Mutating a nanobody against ribosomal protein eS17

The target, small ribosomal subunit protein eS17: MGNVRTSHIKILSERLIELHPDKFSEDYDKNKENLDGLMTFDSKTIRNKVAGYITHSVDKLKKLDSLKVTYQNPEPDKKKKKKRKRS

The starting nanobody, numbered sequentially along its chain: QVQLQESGGGLVMTGGSLRLSCAVSGRTLLINAYAWFRQAPGKEREFVSGMIILKRLTYSADSVKDRFTISRDKTKNTVYLQMNSLKPEDTAVYYCAASFLSYNYSPYEEKGYRYWGQGTQVTVSS

This is the structural model for those sequences.
Amino acid sequence: MGNVRTSHIKILSERLIELHPDKFSEDYDKNKENLDGLMTFDSKTIRNKVAGYITHSVDKLKKLDSLKVTYQNPEPDKKKKKKRKRS
Amino acid sequence: QVQLQESGGGLVMTGGSLRLSCAVSGRTLLINAYAWFRQAPGKEREFVSGMIILKRLTYSADSVKDRFTISRDKTKNTVYLQMNSLKPEDTAVYYCAASFLSYNYSPYEEKGYRYWGQGTQVTVSS
Repeated sequence: MGNVRTSHIKILSERLIELHPDKFSEDYDKNKENLDGLMTFDSKTIRNKVAGYITHSVDKLKKLDSLKVTYQNPEPDKKKKKKRKRS
Repeated sequence: QVQLQESGGGLVMTGGSLRLSCAVSGRTLLINAYAWFRQAPGKEREFVSGMIILKRLTYSADSVKDRFTISRDKTKNTVYLQMNSLKPEDTAVYYCAASFLSYNYSPYEEKGYRYWGQGTQVTVSS
């Protein structure tokens, strides 16, 4: 009852970021406040998980931006062709 | 919220090289993906090369993967497309695109990108 699957938290968080990108940052407390202003959550636990996921994702984006990061190509051709057929 | 502006296009001979730049400004904190697309006269816009920051991955279309390289300079908030061994079929308007965190869209598709630049013309002559 009190637990929502992690995939549901990710999907909701990504939707909120798409709709309100200027409301979110790496600041957990500000993210919580902005979430409370944007929608009503079924529980405080769900709201906190959404805020946590957004905060963590933004922190990770900042960390990768501040460090030298080696980018890798996926398996070319094979992986790309399969994705196009599946979409 | 996010503005993209391409530069570096122009006329270049077959076999030549060109580096496109995409200046990124505005609310960039949440951007997770960048890409270059191109549109030749009379054709639909097509994917060229892209990157996904959280996955540490770059992608390129088969037709350009050994010749074109996407890169990013975080300190300048600029995304680049290095184009080598240019061919007449590379002639097109090149567009820079960006998107926020989203795991549900294919990085090869236009609909996965919310923000777009105006484009820069690249013309490759014989």

None of these binders was made or tested, and all structures and binding effects are predictions.

The first mutant, p.Ile53Thr + p.Leu101Ile + p.Tyr103Trp, ranked lower than the starting design. In the nanobody, CDR2 Ile53 had rested against target Leu61 and Leu64. In CDR3, Leu101 had met target Glu14 and Ile17, and Tyr103 had made a backbone hydrogen bond to Glu14. The mutant could not be placed reliably, so its contacts were unknown, but polar threonine may have suited the leucines poorly.

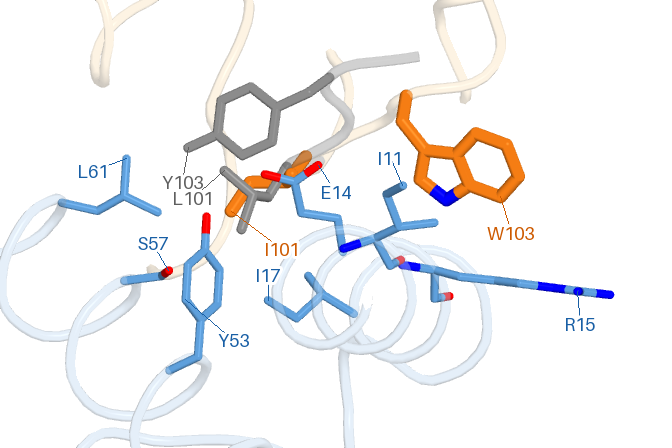
Nanobody p.Tyr103Trp and p.Leu101Ile near target Glu14, Ile17 and Leu61, with old side chains gray, new ones orange and target residues blue. Each close-up shows one of several predicted models, with close polar atoms joined by dashes; the text counts only contacts that most of the models share.

With p.Phe100Glu + p.Ser102Gly + p.Tyr108Asp, all in CDR3, predicted affinity fell sharply. Nanobody Phe100 had covered target Ile17 and Pro21, Ser102 had grazed Glu14, and Tyr108 had no regular partner. The mutant traded aromatic rings for negative charges and made the loop more flexible, but without a dependable model the cause remained open.

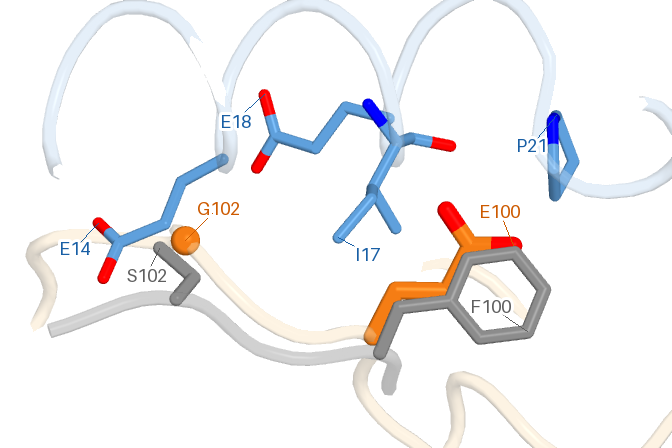
Nanobody p.Phe100Glu and p.Ser102Gly, overlaid on the earlier pose, near target Glu14, Ile17 and Pro21.

The pair p.Leu30Arg + p.Tyr108Leu was predicted to be very harmful and left the binding position uncertain. Nanobody Leu30, in CDR1, had nestled among target Ile17, Pro21 and Val58. Burying a charge among nonpolar side chains is costly, which made arginine a likelier culprit than the mutation at the loosely involved CDR3 position 108.

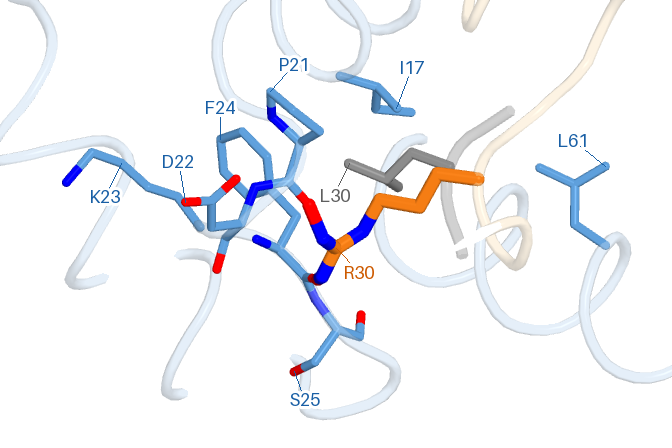
Nanobody p.Leu30Arg near target Ile17, Pro21 and Phe24.

The CDR2 mutant p.Ile53Leu + p.Leu57Gly + p.Tyr59Asp was inferior by the score. Nanobody Ile53 had touched target Leu61 and Leu64, while Leu57 lay against Gln72 and Tyr59 against Pro74. No trustworthy arrangement emerged. Glycine and aspartate may have removed too much of the surface that met this extended stretch of the target.

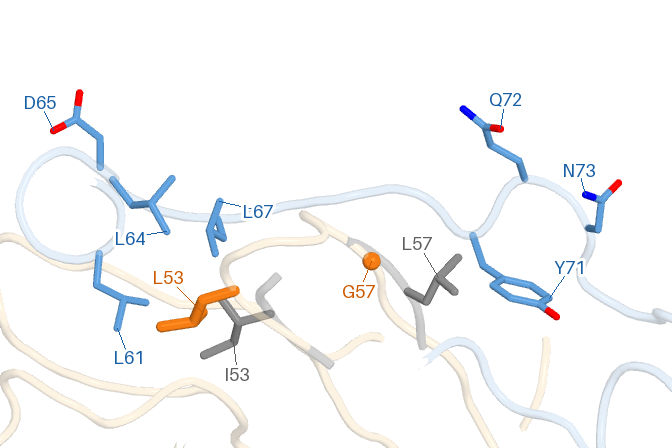
Nanobody p.Ile53Leu and p.Leu57Gly near target Leu61, Leu64 and Gln72.

Predicted affinity was much lower for p.Leu30Tyr + p.Ile53Trp + p.Phe100Trp, which found no convincing position. The original nanobody residues, one in each CDR, had fitted against the target's helices around Ile17, Pro21, Val58, Leu61 and Leu64. Larger aromatic rings can bury more surface only where there is room, and these may have crowded the interface.

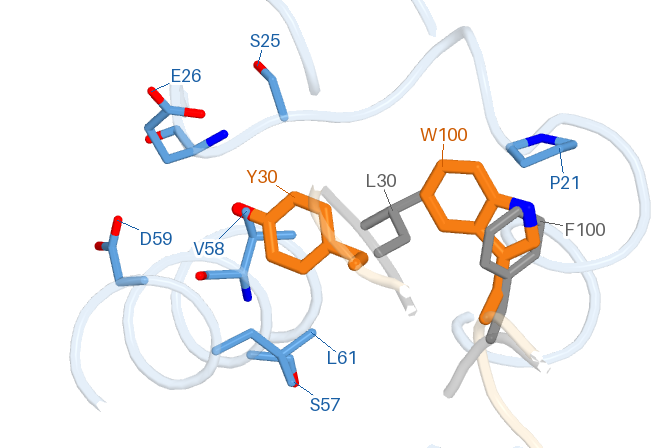
Nanobody p.Leu30Tyr and p.Phe100Trp, overlaid on the earlier pose, near target Pro21, Val58 and Leu61.

The mutant p.Ile53Val + p.Leu54Thr + p.Tyr108Ala ranked far lower, with no reliable complex. Nanobody Ile53 and its CDR2 neighbor Leu54 had together covered target Lys60, Leu61 and Leu64, whereas Tyr108 had no steady contact. Shortening both CDR2 side chains plausibly left that patch poorly covered. Smaller, larger and isomeric replacements for Ile53 had now all appeared in lower-ranked mutants, though never alone.

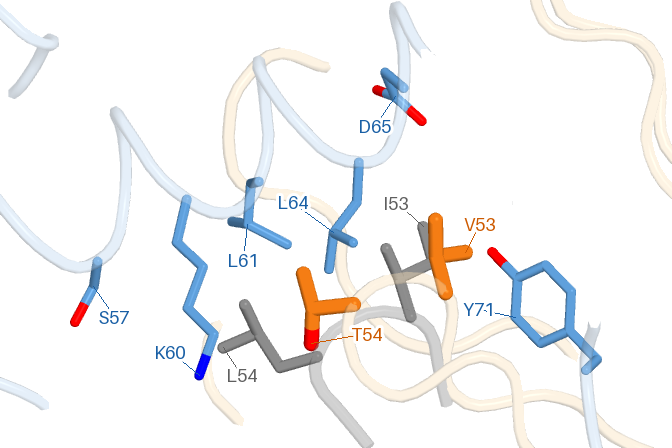
Nanobody p.Leu54Thr and p.Ile53Val, overlaid on the earlier pose, near target Lys60, Leu61 and Leu64.

For p.Arg56Asn + p.Tyr108Asp, predicted affinity fell and the placement was unclear. Nanobody Arg56, in CDR2, had leaned on target Leu64 and Val69 and shared a backbone hydrogen bond with Gln72. Asparagine could in principle keep that bond, but it lacked arginine's reach. Any effect at position 108 could not be separated out.

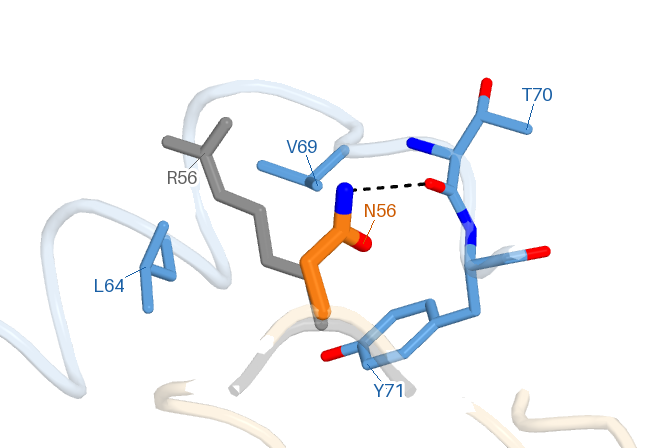
Nanobody p.Arg56Asn near target Leu64, Val69 and Tyr71.

With p.Leu54Met + p.Pro107Tyr, predicted affinity rose. Nanobody Met54 kept leucine's contacts with target Lys60 and Leu61 and added Ser57, perhaps because its longer, flexible side chain reached further along the helix. CDR3 position 107 had no steady partner before or after. Elsewhere, nanobody Ile53 reached target Asp65 and framework Lys74 formed a salt bridge with it, while Leu101 lost target Ile17. Both mutations were kept in the best design so far.

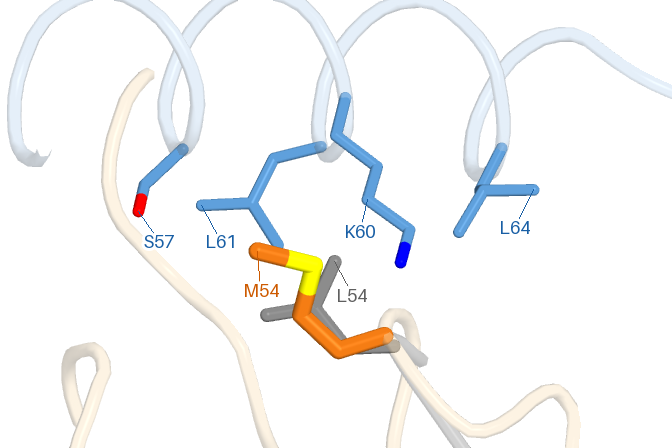
Nanobody p.Leu54Met near target Ser57, Lys60 and Leu61.

Against that design, p.Met54Leu + p.Thr58Ile + p.Leu101Gly ranked lower. Restoring nanobody Leu54 gave up target Ser57. CDR2 Ile58 still met target Tyr71 but lost the backbone bond to Gln72, and Gly101 only brushed Glu14, where leucine had rested against both Glu14 and target Tyr53. The nanobody shifted, gaining some contacts but losing others at target Val58, Leu61 and Asp65. The losses presumably outweighed the gains.

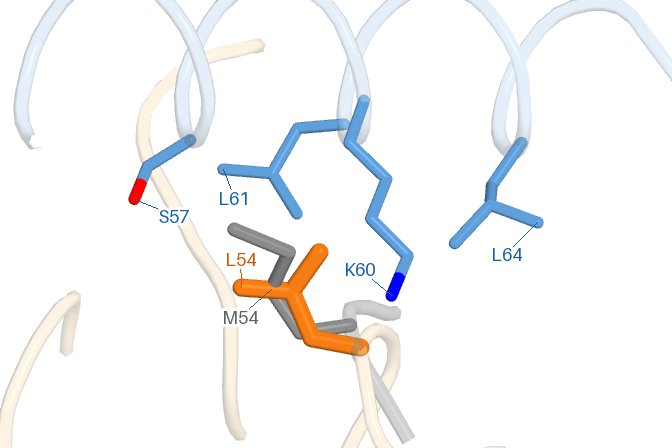
Nanobody p.Met54Leu near target Ser57, Lys60 and Leu61.

The combination p.Leu29Ile + p.Ile52Ser + p.Ser102Gly was predicted to be helpful. CDR1 Ile29 kept target Ser25 and Val58 but lost Lys62. CDR2 Ser52 skimmed target Tyr71, where isoleucine had no steady contact, and Gly102 grazed Glu14 as serine had. Nanobody Leu101 gained target Ser57, Val58 and Leu61, possibly because the adjacent glycine let CDR3 settle differently. Despite contacts lost by nanobody Leu30, Met54 and Arg56, this became the best design so far.

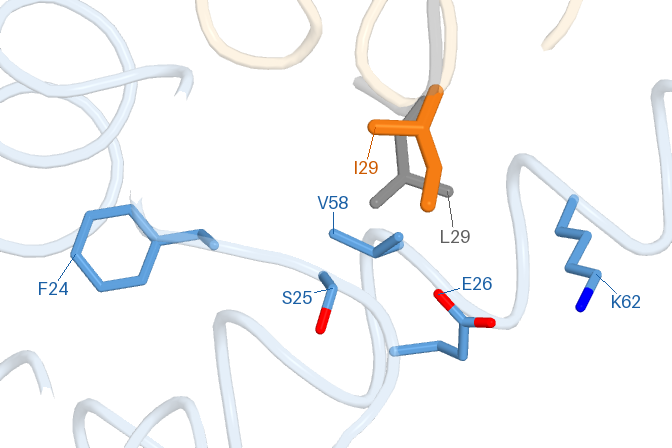
Nanobody p.Leu29Ile near target Ser25, Val58 and Lys62.

Next came p.Lys55Val + p.Arg56Asn + p.Tyr107Leu, which was far inferior by the score and could not be positioned with confidence. In CDR2, Lys55 had only skimmed target Ser87, while Arg56 had made its backbone bond to Gln72. CDR3 Tyr107 had no regular partner. This second setback involving Asn56 suggested a role for the arginine without isolating it.

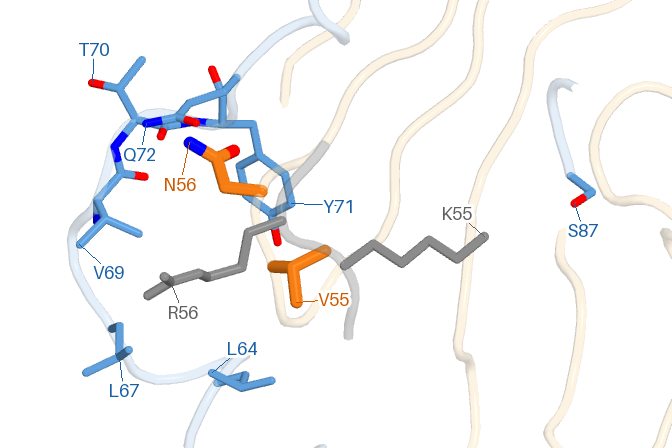
Nanobody p.Lys55Val and p.Arg56Asn, overlaid on the earlier pose, near target Leu64, Gln72 and Ser87.

Predicted affinity was lower for p.Ile29Val + p.Leu57Trp + p.Phe100Tyr. Nanobody Tyr100 left target Pro21 for Glu14, Ile17 and Leu61, forming a hydrogen bond to Glu14. The shorter Val29 lost firm contact with target Ser25 and Val58, and bulky Trp57 only brushed Gln72. Nanobody Leu101 also lost target Val58 and Leu61. New hydrogen bonds, including one from nanobody Arg56 to target Leu64, apparently did not repay the looser packing.

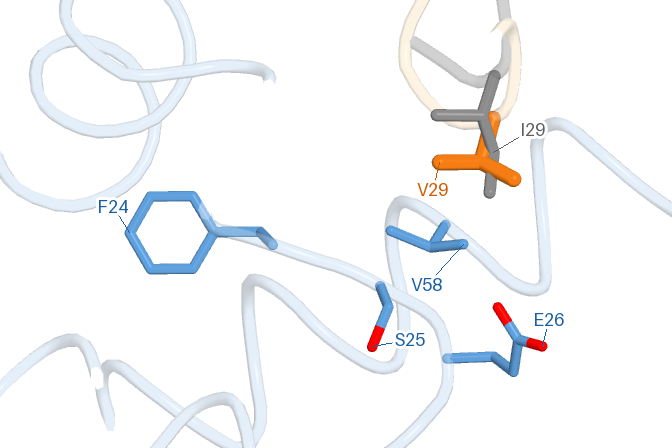
Nanobody p.Ile29Val near target Phe24, Ser25 and Val58.

The CDR3 mutant p.Phe100Glu + p.Tyr108Asp + p.Glu110Pro was superior by the score and became the best design so far. Nanobody Glu100 kept phenylalanine's contact with target Pro21. Asp108 formed a salt bridge with target Arg84, where tyrosine had no steady partner, and position 110 stayed uninvolved. Nanobody Arg56 gained contacts with target Leu64 and Tyr71, while Ile29 lost Val58. Glu100, Gly102 and Asp108 had ranked far lower together in the starting design, so their effect evidently depended on the other mutations, perhaps including a stiffening of the loop by proline.

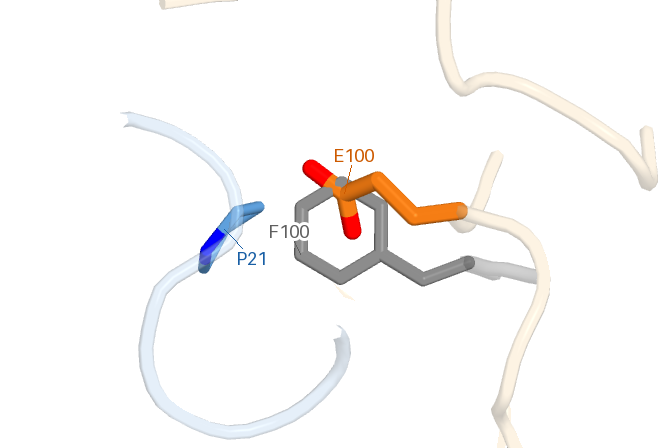
Nanobody p.Phe100Glu beside target Pro21.

Predicted affinity dropped steeply with p.Asn32Thr + p.Arg56Glu + p.Tyr103Asp, and no dependable complex was modelled. CDR1 Asn32 had touched target Leu61, and CDR3 Tyr103 had rested on Glu18. Nanobody Arg56 had been hydrogen bonding to target Tyr71 and to the backbones of Leu64, Val69 and Gln72. Glutamate's side chain cannot donate such bonds, and Asp103 may have been repelled by Glu18.

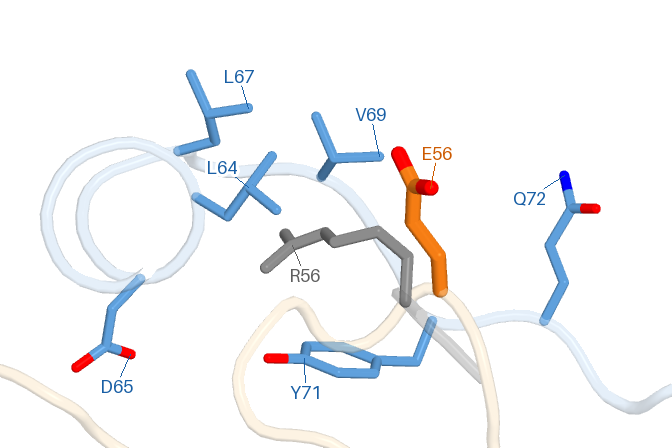
Nanobody p.Arg56Glu, overlaid on the earlier pose, near target Leu64, Val69 and Tyr71.

The mutant p.Arg56Lys + p.Leu101Phe + p.Tyr115Arg ranked much lower, with an uncertain placement. Lysine kept the charge of nanobody Arg56 but lacked its broad, flat hydrogen-bonding group. Leu101 had fitted among target Ile17, Ser57, Val58 and Leu61, where a rigid ring might not, and CDR3 Tyr115 had merely grazed Pro21. Either of the first two mutations could have explained the fall.

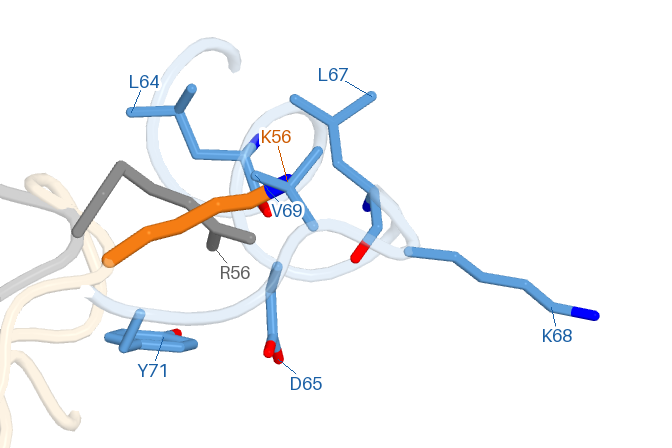
Nanobody p.Arg56Lys, overlaid on the earlier pose, near target Leu64, Val69 and Tyr71.

The pair p.Tyr103Lys + p.Gly112Ser was predicted to be harmful. Nanobody Lys103 gave up tyrosine's contact with target Glu18 and only brushed Glu14, forming no salt bridge. CDR3 position 112 had no steady contact either way, and nanobody Leu101 lost target Ile17. The ring's surface may have been worth more than a complementary charge.

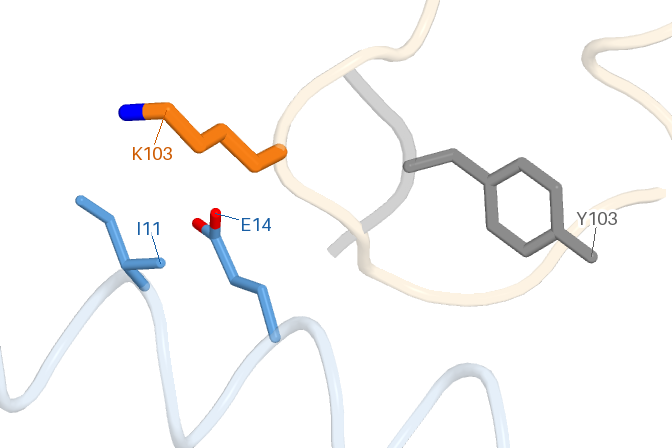
Nanobody p.Tyr103Lys near target Ile11 and Glu14, with the old binder overlaid on the new pose.

For p.Asn32Tyr + p.Arg114His + p.Tyr115Phe, predicted affinity was far lower. Nanobody Tyr32 still met target Leu61, but CDR3 His114 lost arginine's hydrogen bond to the Glu18 backbone and its contact with Pro21. Phe115 lost tyrosine's faint touch on Pro21. The nanobody shifted, and its Ile29 left target Ser25. Histidine was probably too short to replace arginine, though the bulk of Tyr32 could also have contributed.

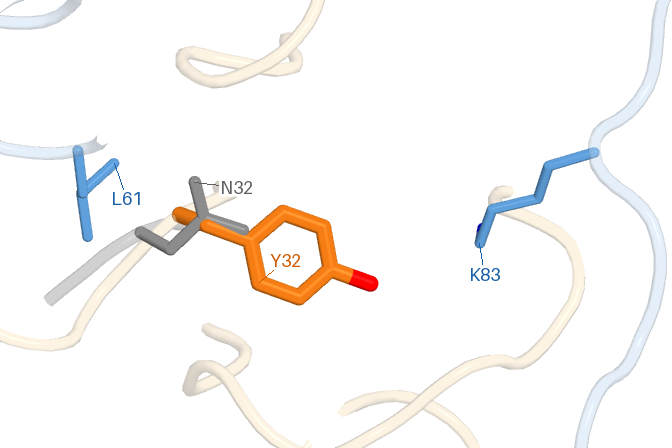
Nanobody p.Asn32Tyr near target Leu61 and Lys83.

With p.Tyr59Gly + p.Tyr107Met, predicted affinity fell a long way and the binding position became unclear. Nanobody Tyr59 had lain against target Pro74, while Tyr107 had only skimmed Lys83. Aromatic rings pair well with proline, and both mutants that removed Tyr59 ranked lower, suggesting that this contact mattered.

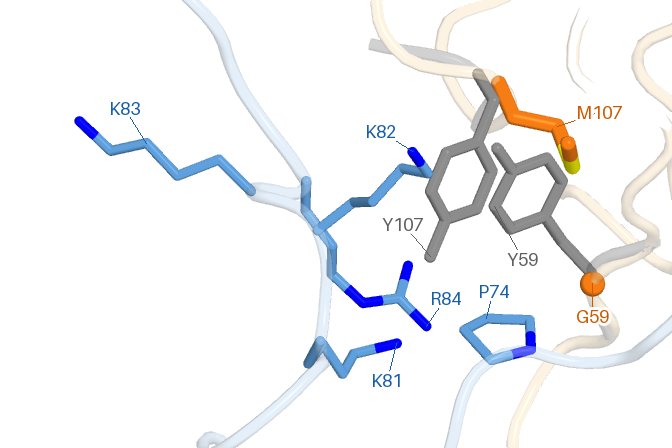
Nanobody p.Tyr107Met and p.Tyr59Gly, overlaid on the earlier pose, near target Pro74 and Lys83.

The best design overall carried p.Leu29Ile + p.Ile52Ser + p.Leu54Met + p.Phe100Glu + p.Ser102Gly + p.Pro107Tyr + p.Tyr108Asp + p.Glu110Pro. It ranked far higher than the start, and its modelled interface was moderately confident.

Its sequence: QVQLQESGGGLVMTGGSLRLSCAVSGRTILINAYAWFRQAPGKEREFVSGMSIMKRLTYSADSVKDRFTISRDKTKNTVYLQMNSLKPEDTAVYYCAASELGYNYSYDEPKGYRYWGQGTQVTVSS

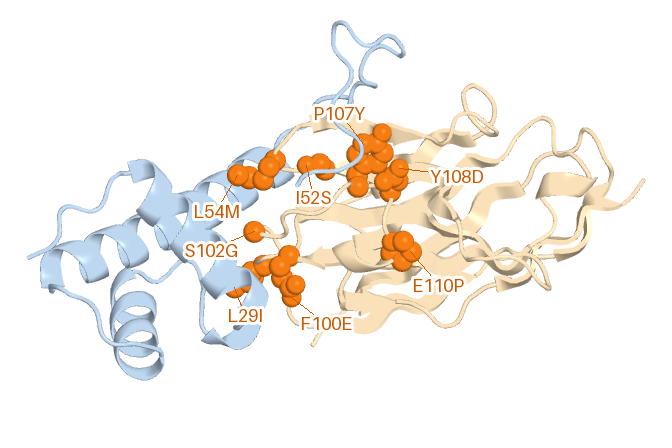
The final complex, with the target pale blue, the nanobody pale orange and the side chains that differ from the start as orange spheres.

No mutation was tried alone, so the lessons for single positions were inferences. On the target's helices, the predictions favored medium-sized nonpolar side chains: nanobody Leu30 against Pro21 and Val58, Ile53 and Met54 around Lys60, Leu61 and Leu64, and Leu101 between Ile17 and Leu61. Along the target stretch from Val69 to Pro74, they favored arginine at nanobody position 56, backbone pairing of positions 56 and 58 with Gln72, leucine at 57 and an aromatic ring at 59.

Around these contacts, the predictions favored nanobody Tyr103 and Arg114 at target Glu18, Asp108 opposite target Arg84 in a suitably adjusted CDR3, and framework Arg72 and Lys74 opposite target Asp65. They argued against charge or extra bulk at nanobody position 30, resizing Ile53 or Leu101, removing the rings at 59 and 103, and replacing Arg56 or Arg114, even with another basic residue.